# Designing a minibinder against a glycosyltransferase 2-like protein

The target is a glycosyltransferase 2-like domain-containing protein from the Terrabacteria group.

Target sequence: MPQVSIVTPCYNAEKFISKAIDSFRNQTFTDWEYIIVDDGSTDNSAEIVSHYMQLETRLKLVKQSNTGLCITRNNGLKASSP

Starting binder: GSLNIVIKVKENYLEIKIKDEEGAIEFRIPFEKPLSEEVEKFLKSLLEELKRAFGAKSVVIEV

Predicted starting complex, target first:
Amino acid sequence: MPQVSIVTPCYNAEKFISKAIDSFRNQTFTDWEYIIVDDGSTDNSAEIVSHYMQLETRLKLVKQSNTGLCITRNNGLKASSP
Amino acid sequence: GSLNIVIKVKENYLEIKIKDEEGAIEFRIPFEKPLSEEVEKFLKSLLEELKRAFGAKSVVIEV
């Protein structure tokens, strides 16, 4: 597990989220993870996060709308990786 | 609207909230005490980067 975990509950954060992710990526300390919990965003938040996930493996997206099943589909949350 | 950073220091986590009139983003960062020097340095550097990236001129620390 990483030494630092950062968690954001996210709802319609499109104007903030890229700056947040870039701020973590600019750090010289590397042993962190960033977990974004998307609570049913209707703006471009999830699209922006999904784009960053292709570039940044320490970033994880958990979707929390009307199904909790999205949590188990994120590659960063594989069941065998406690 | 102005943009403010509010930091709440809890027993075992740090809460950083950045807010304007249209929305907010929040970071929750668990930590264990005592903080290692490396983690402490990271948290200080992160706060400075967040202030710069979001253009915040005002940081309020609430206990």
């Amino acid at each position: 597990m990483p030494q630092v975990s950062i968690v954001t509950p996210c709802y319609n954060a499109e104007k903030f989220i890229s700056k947040a992710i870039d701020s973590f990526r600019n750090q010289t300390f590397t042993d962190w993870e960033y977990i974004i919990v998307d609570d049913g965003s209707t703006d471009n938040s999830a699209e922006i996060v999904s784009h960053y996930m292709q570039l940044e493996t320490r970033l994880k997206l958990v979707k929390q709308s009307n199904t909790g099943l999205c949590i188990t589909r994120n590659n960063g949350l594989k069941a065998s990786s406690p | 609207g102005s943009l403010n950073i509010v930091i709440k220091v809890k027993e075992n986590y740090l809460e950083i909230k950045i807010k304007d009139e249209e929305g907010a983003i929040e970071f929750r960062i668990p930590f264990e005490k005592p903080l290692s020097e490396e983690v402490e340095k990271f948290l200080k550097s992160l706060l400075e980067e967040l202030k710069r990236a979001f253009g915040a001129k005002s940081v309020v620390i609430e206990v």

All structures and binding effects described here are computational predictions, not measurements.

## The pairing strand

Problem: The starting binder is the first template, the design on which edits are made. Its Pro30, in strand 3, only grazes target Ser5. What does p.Pro30Tyr do?

Solution: The mutant is predicted to bind more tightly and becomes the template. Tyr30 forms a backbone hydrogen bond with target Ser5 and rests against target Ser5, Val7 and Leu77. Proline has no backbone NH, so replacing it probably extends the pairing between binder and target strands, while the ring adds contact surface.

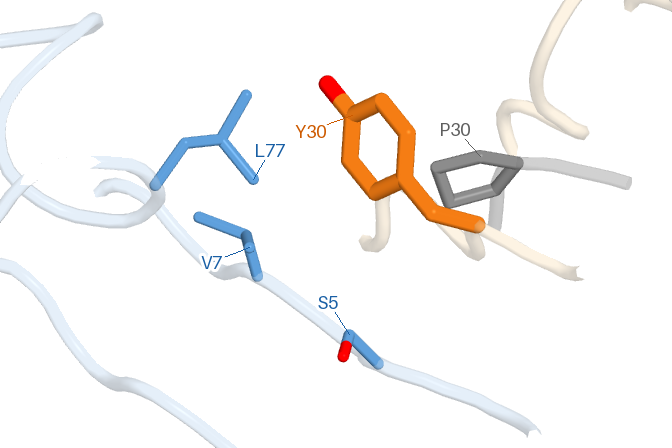
The edit p.Pro30Tyr, with the old side chain in gray, the new one in orange, and target Ser5, Val7 and Leu77 in blue. Dashes in these pictures mark polar contacts in a single prediction; the description keeps to bonds found in a majority of the models.

## The loop near target Lys15 and the binder helix

Problem: Binder Asp20, in a loop, forms a salt bridge with target Lys15. How does p.Asp20Tyr fare?

Solution: It is predicted to bind much more weakly, so the template stays. Tyr20 lies against target Phe16, but the binder shifts: both Asp20's salt bridge and binder Glu22's disappear, and binder Ile25 leaves target Thr8 and Phe16. The small, charged aspartate may help position this loop.

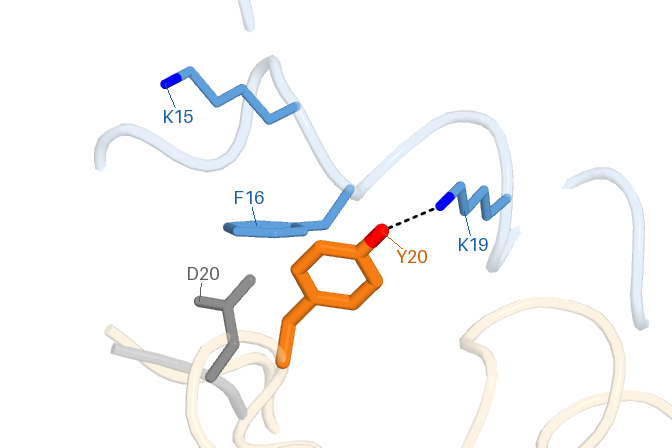
The edit p.Asp20Tyr beside target Lys15, Phe16 and Lys19.

Problem: The edit p.Asp20Phe replaces the same salt-bridging residue, while p.Phe54Gly removes a helix 1 ring that touches target Phe16, Lys19 and Ala20. What follows?

Solution: Predicted binding is much weaker, and neither edit is kept. Phe20 meets target Phe16 in place of the salt bridge, and Gly54 hardly reaches the target. Losing the charge pair and stripping a nonpolar patch could both contribute.

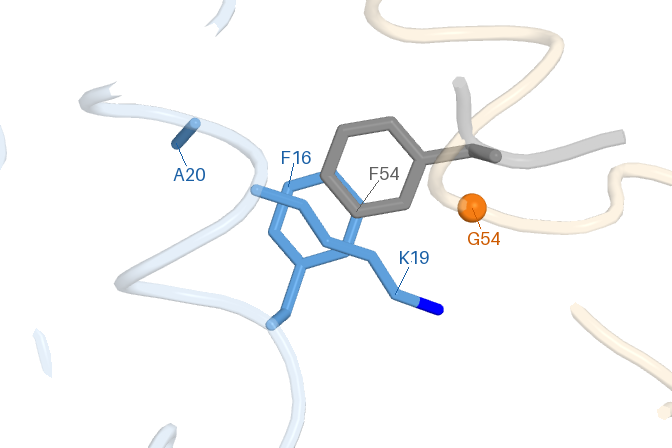
The edit p.Phe54Gly with target Phe16, Lys19 and Ala20.

Problem: Binder Phe42, in helix 1, sits among target Val4, Gln27, Phe29 and Trp32. What happens when p.Phe42Met accompanies p.Asp20Leu, which replaces a partner of target Lys15?

Solution: This pair is also predicted to bind much more weakly and is dropped. Leu20 touches target Phe16, Met42 misses target Trp32, and the binder moves. The shift resembles that with p.Asp20Tyr alone, so position 20 may explain much of the loss, leaving methionine's effect uncertain.

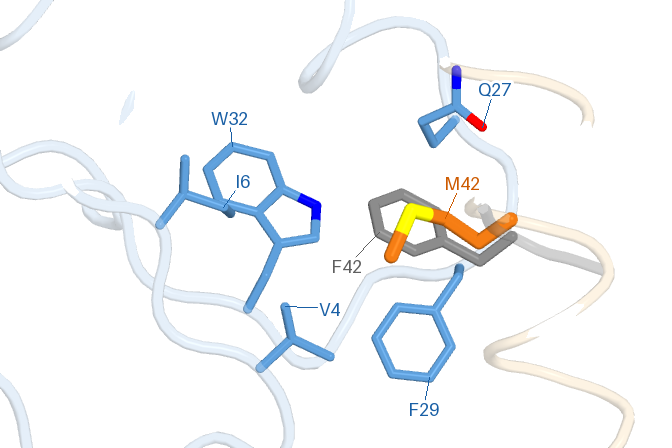
The edit p.Phe42Met among target Val4, Ile6, Gln27, Phe29 and Trp32.

Problem: Binder Gly23, in the loop before strand 3, just brushes target Phe16. What is the effect of p.Gly23Asp?

Solution: Predicted binding is about the same, and the template stands. Asp23 contacts target Phe16 and forms a salt bridge with target Lys15, while binder Glu22 loses its bridge to that lysine. One acid apparently substitutes for another with no net gain.

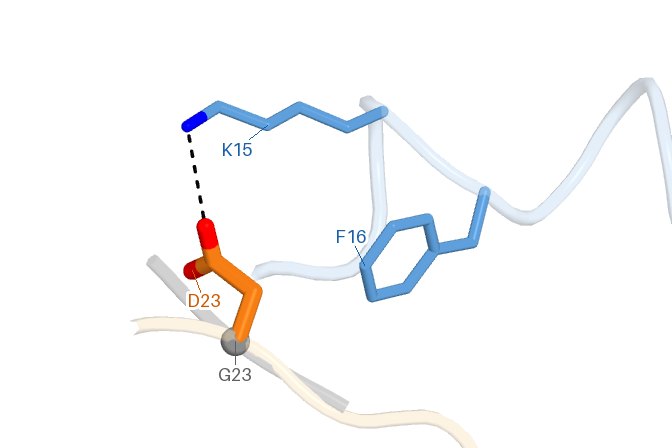
The edit p.Gly23Asp next to target Lys15 and Phe16.

## Along the target helix

Problem: Binder Ile25, in strand 3, touches target Thr8, Phe16 and Ile17, and binder Phe54 covers target Phe16, Lys19 and Ala20. How do p.Ile25Met and p.Phe54Leu fare together?

Solution: The mutant is predicted to bind more weakly and is set aside. Met25 keeps the old partners and adds target Ala20, which Leu54 no longer reaches. A flexible methionine may fit less snugly than a branched isoleucine, or leucine may cover the target helix less well than a ring. This mutant cannot separate the two.

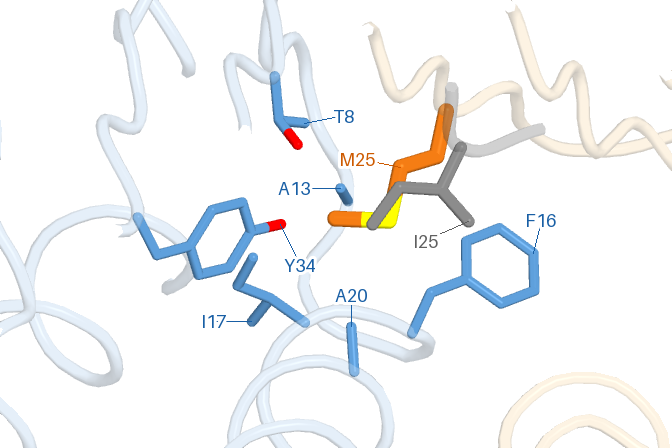
The edit p.Ile25Met with target Thr8, Ala13, Phe16, Ile17, Ala20 and Tyr34.

Problem: Binder Leu46, in helix 1, lies against target Ser23, Phe24 and Gln27. What comes of combining p.Leu46Met with p.Phe54Tyr, which adds a hydroxyl to the ring over target Phe16, Lys19 and Ala20?

Solution: Little changes in predicted binding, so neither edit is carried forward. Met46 retains only target Phe24. Tyr54 stays against target Phe16 and Lys19 and hydrogen-bonds to the target backbone at Phe16 and Ala20. Both edits may be tolerated, or a gain at one may offset a loss at the other.

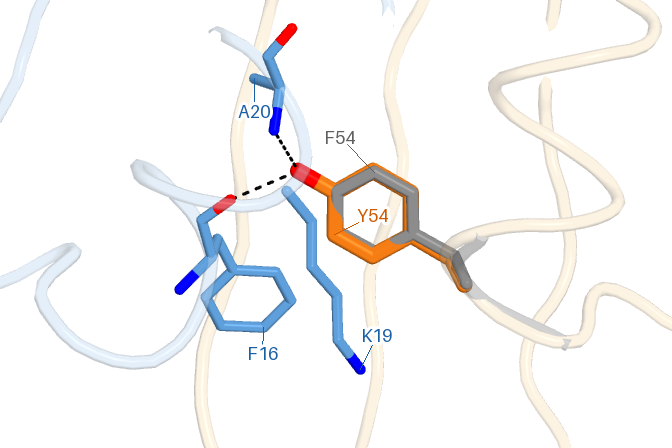
The edit p.Phe54Tyr beside target Phe16, Lys19 and Ala20.

Problem: Binder Ala24, in strand 3, skims target Phe16, while binder Leu46 contacts target Ser23, Phe24 and Gln27. What do p.Ala24Val and p.Leu46Asp do?

Solution: Together they give a mutant predicted to bind more weakly, and the template is retained. Val24 still only skims the target. Asp46 hydrogen-bonds to target Ser23 but also sits against target Phe24, and binder Ile25 loses touch with target Ile17. The likelier cost is taking a carboxylate out of water to place it beside a nonpolar ring, though valine's share is unknown.

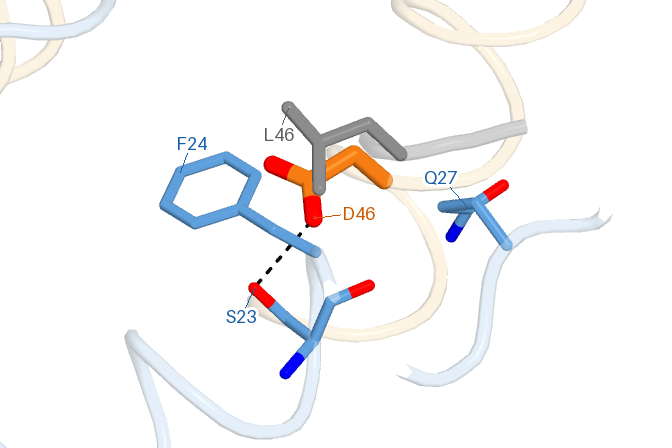
The edit p.Leu46Asp with target Ser23, Phe24 and Gln27.

## The strand edge and the helix face

Problem: Binder Glu26, in strand 3, makes a backbone hydrogen bond to target Thr8. Does p.Glu26Met change anything?

Solution: The mutant is predicted to bind about as tightly as the template and is not adopted. Met26 preserves the hydrogen bond and adds contact with target Pro9. The main interaction here uses the backbone, which probably explains why this swap matters little.

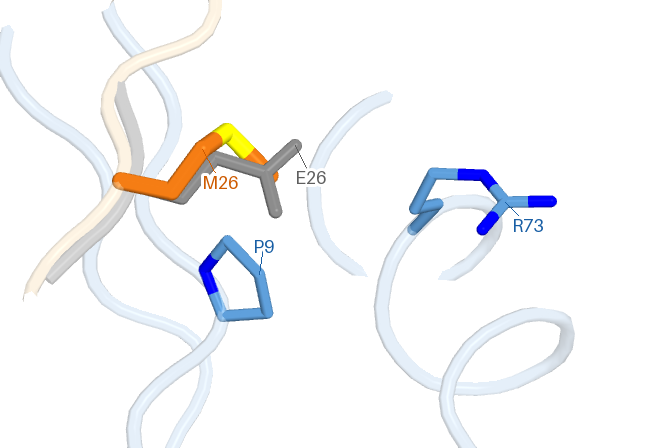
The edit p.Glu26Met near target Pro9 and Arg73.

Problem: The ring of binder Phe42 contacts target Val4, Gln27, Phe29 and Trp32. What results from p.Phe42Arg alone?

Solution: Binding is predicted to weaken, so phenylalanine stays. Arg42 hydrogen-bonds to target Gln3 but keeps only Phe29 of its former target partners. Nearby, binder Glu38 and Val39 lose contacts with target Phe29 and Val4, respectively. This largely nonpolar patch seems to suit a ring better than a long, charged chain.

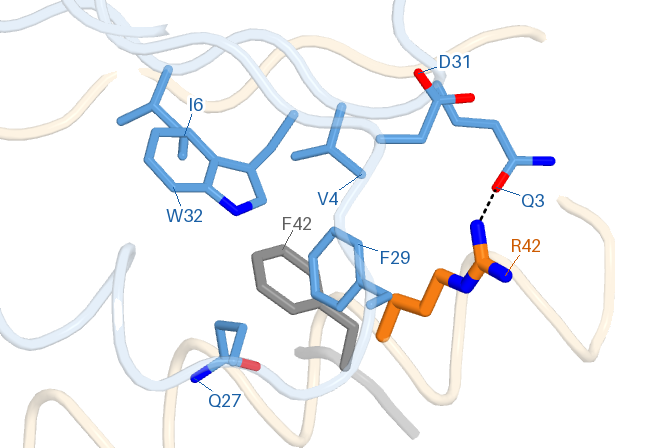
The edit p.Phe42Arg amid target residues including Gln3, Val4, Gln27, Phe29 and Trp32.

Problem: The edit p.Leu46Val shortens the side chain facing target Ser23, Phe24 and Gln27, and p.Ala56Pro alters a loop residue with no lasting target contact. How does the pair compare with the template?

Solution: It is predicted to bind more tightly, and both edits enter the template. Val46 holds target Phe24 and Gln27, while Pro56 remains off the interface. Binder Ala53 gains contact with target Lys19, and binder Glu49 loses its hydrogen bond to target Asn26. These contacts do not clearly explain the gain. Valine might let the helix settle differently, or proline might stiffen the loop.

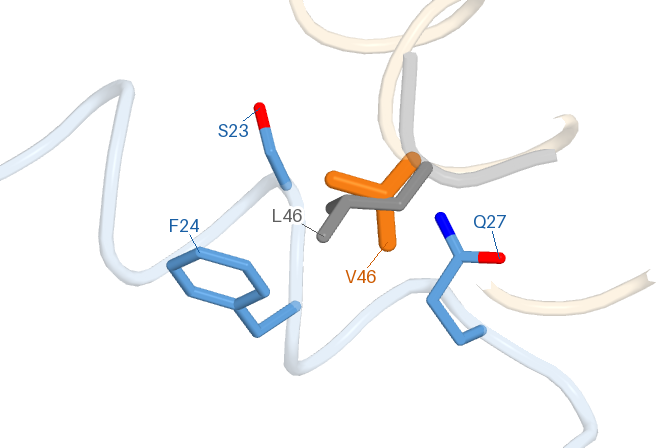
The edit p.Leu46Val facing target Ser23, Phe24 and Gln27.

## Strand 3 and the loop before it

Problem: Binder Gly23 grazes target Phe16, and binder Arg28, in strand 3, pairs through its backbone with target Val7. What is the result of p.Gly23Ile with p.Arg28Tyr?

Solution: Tighter binding is predicted, making this mutant the new template. Tyr28 maintains the backbone pairing and lays its ring against target Pro9 and Arg73. Ile23 makes no lasting contact, and binder Glu22 loses its salt bridge, while binder Glu49 regains its bond to target Asn26. Added packing and the removal of a positive charge near target Arg73 plausibly help, although neither edit is tested alone.

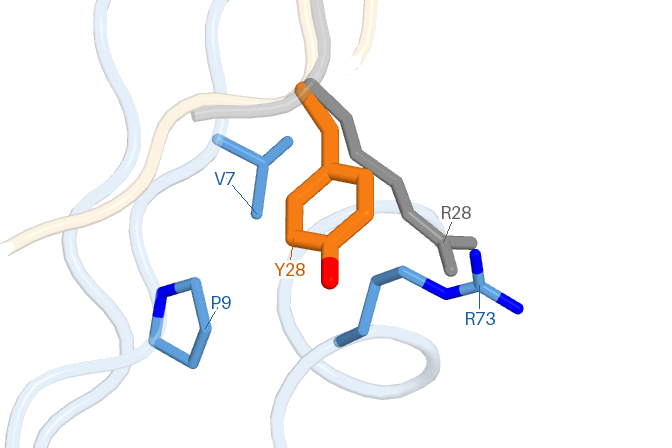
The edit p.Arg28Tyr with target Val7, Pro9 and Arg73, the old binder overlaid on the new pose.

Problem: Binder Phe27, in strand 3, nestles among target Ile6, Ala20, Phe24 and Tyr34, whereas binder Ile23 has no steady partner. What do p.Ile23Asp and p.Phe27Ile bring?

Solution: The mutant is predicted to bind much more weakly and is discarded. Neither new residue holds a target contact, the binder shifts, and binder Ile25 comes away from target Thr8, Phe16 and Ile17. The ring at position 27 probably anchors the binder between the target's sheet and helix, but the loop edit may share the blame.

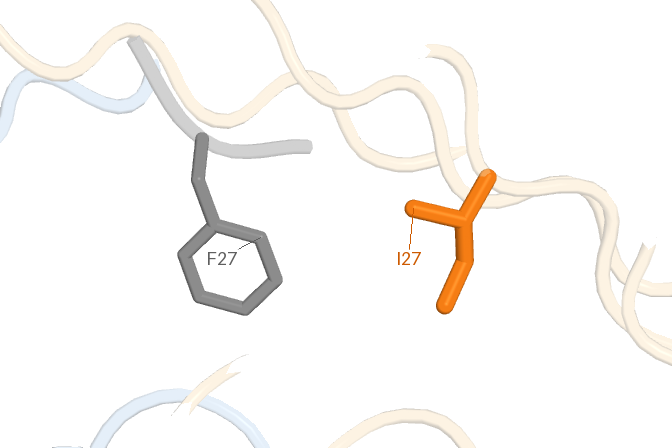
The edit p.Phe27Ile, with the old binder overlaid on the new pose and no target residue near enough to draw.

## Helix 1 and the loop leading into it

Problem: In helix 1, binder Val39 touches target Gln3, Val4 and Phe29, and binder Arg52 scarcely reaches target Asn26. How do p.Val39Ile and p.Arg52Lys fare?

Solution: Predicted binding is essentially unchanged, and so the template remains. Ile39 has the same partners as valine, and Lys52 has no steady one. Both swaps preserve side-chain character, which likely accounts for the even result.

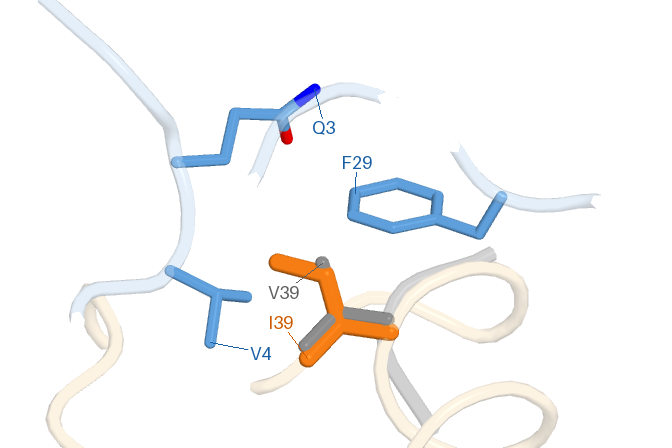
The edit p.Val39Ile beside target Gln3, Val4 and Phe29.

Problem: Binder Leu47, also in helix 1, makes no persistent target contact. What does p.Leu47Val do?

Solution: Mutant and template are predicted to bind about equally, and the edit is not kept. Val47 likewise stays clear of the target, so the interface presumably feels little difference.

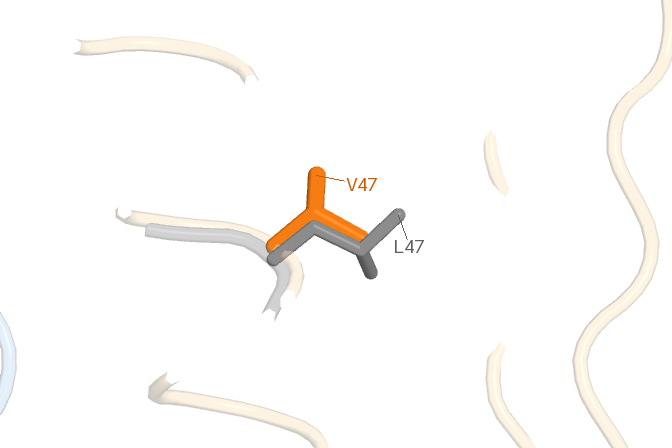
The edit p.Leu47Val, with no target residue close enough to show.

Problem: Binder Glu32, in the loop after strand 3, lightly touches target Gln3. What follows from p.Glu32Pro?

Solution: There is no appreciable change in predicted binding, and glutamate stays. Pro32 touches target Gln3 just as lightly, while binder Val39 loses its contact with that residue. This edge of the interface appears tolerant.

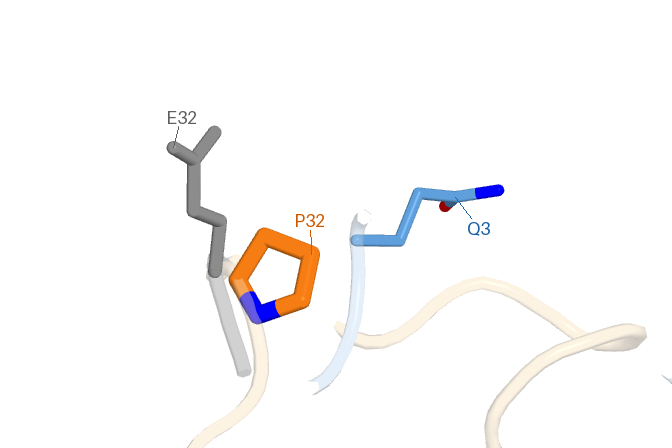
The edit p.Glu32Pro near target Gln3.

## The strand beside target Thr8

Problem: In the current template, binder Glu26 makes its backbone hydrogen bond to target Thr8 and leans on target Pro9, while binder Ile23 has no steady contact. What happens with p.Ile23Asp and p.Glu26Thr?

Solution: The pair is predicted to bind much more weakly and is rejected. Neither Asp23 nor Thr26 keeps a target contact, and binder Ile25 loses target Ile17. Methionine at position 26 preserves the backbone bond and is tolerated, so disturbed strand pairing is a likelier cause than the loss of glutamate's charge. Which edit disturbs it is unclear: Asp23 has little effect on an earlier template, yet both mutants carrying it on this one fare poorly.

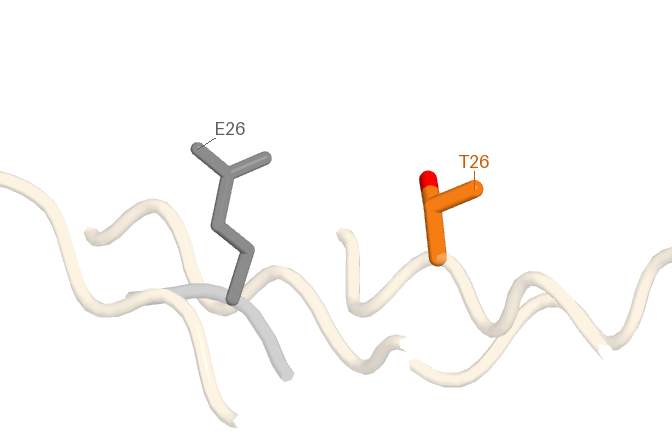
The edit p.Glu26Thr, with the old binder superimposed on the new pose and no target residue close enough to draw.

## What the target wants from a binder

The best design carries p.Gly23Ile, p.Arg28Tyr, p.Pro30Tyr, p.Leu46Val and p.Ala56Pro, and is predicted to bind much more tightly than the starting binder.

Final sequence: GSLNIVIKVKENYLEIKIKDEEIAIEFYIYFEKPLSEEVEKFLKSVLEELKRAFGPKSVVIEV

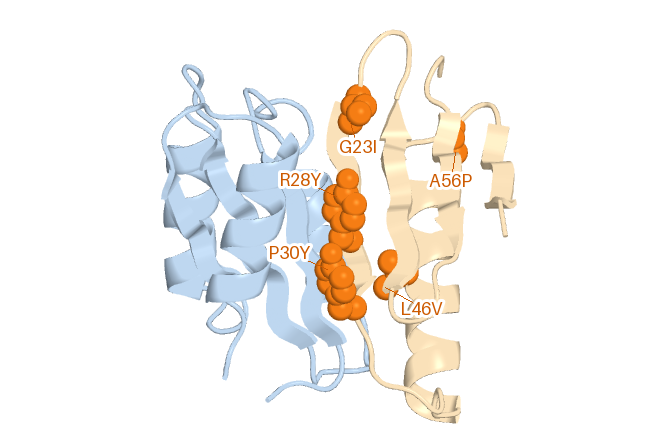
The final complex, with the target in pale blue, the binder in pale orange and side chains that differ from the start as orange spheres.

The predictions favor a binder strand whose backbone hydrogen-bonds to target Thr8, Val7 and Ser5 through positions 26, 28 and 30. Tyrosine suits binder positions 28 and 30, adding ring contacts alongside those bonds. Nonpolar binder Ile25, Phe27 and Ile29 supply the strand's other main contacts, with Phe27 spanning the target's sheet and helix.

On the binder helix, the predictions favor an aromatic ring at 42 for the patch around target Phe29 and Trp32, and another at 54 against target Phe16 and Lys19. Compact nonpolar side chains fit at binder positions 39 and 46, while binder Ser45 and Glu49 hydrogen-bond to target Gln27 and Asn26. Binder Ile23 and Pro56 are worth retaining, though their own contributions are unknown.

The predictions argue against proline at binder position 30, arginine at 42 and bulky hydrophobic replacements for Asp20, even though its salt bridge is not among the final design's steady contacts. Paired edits also caution, less directly, against a charge at 46, removing the rings at 27 or 54, and any change that breaks the backbone bond at 26.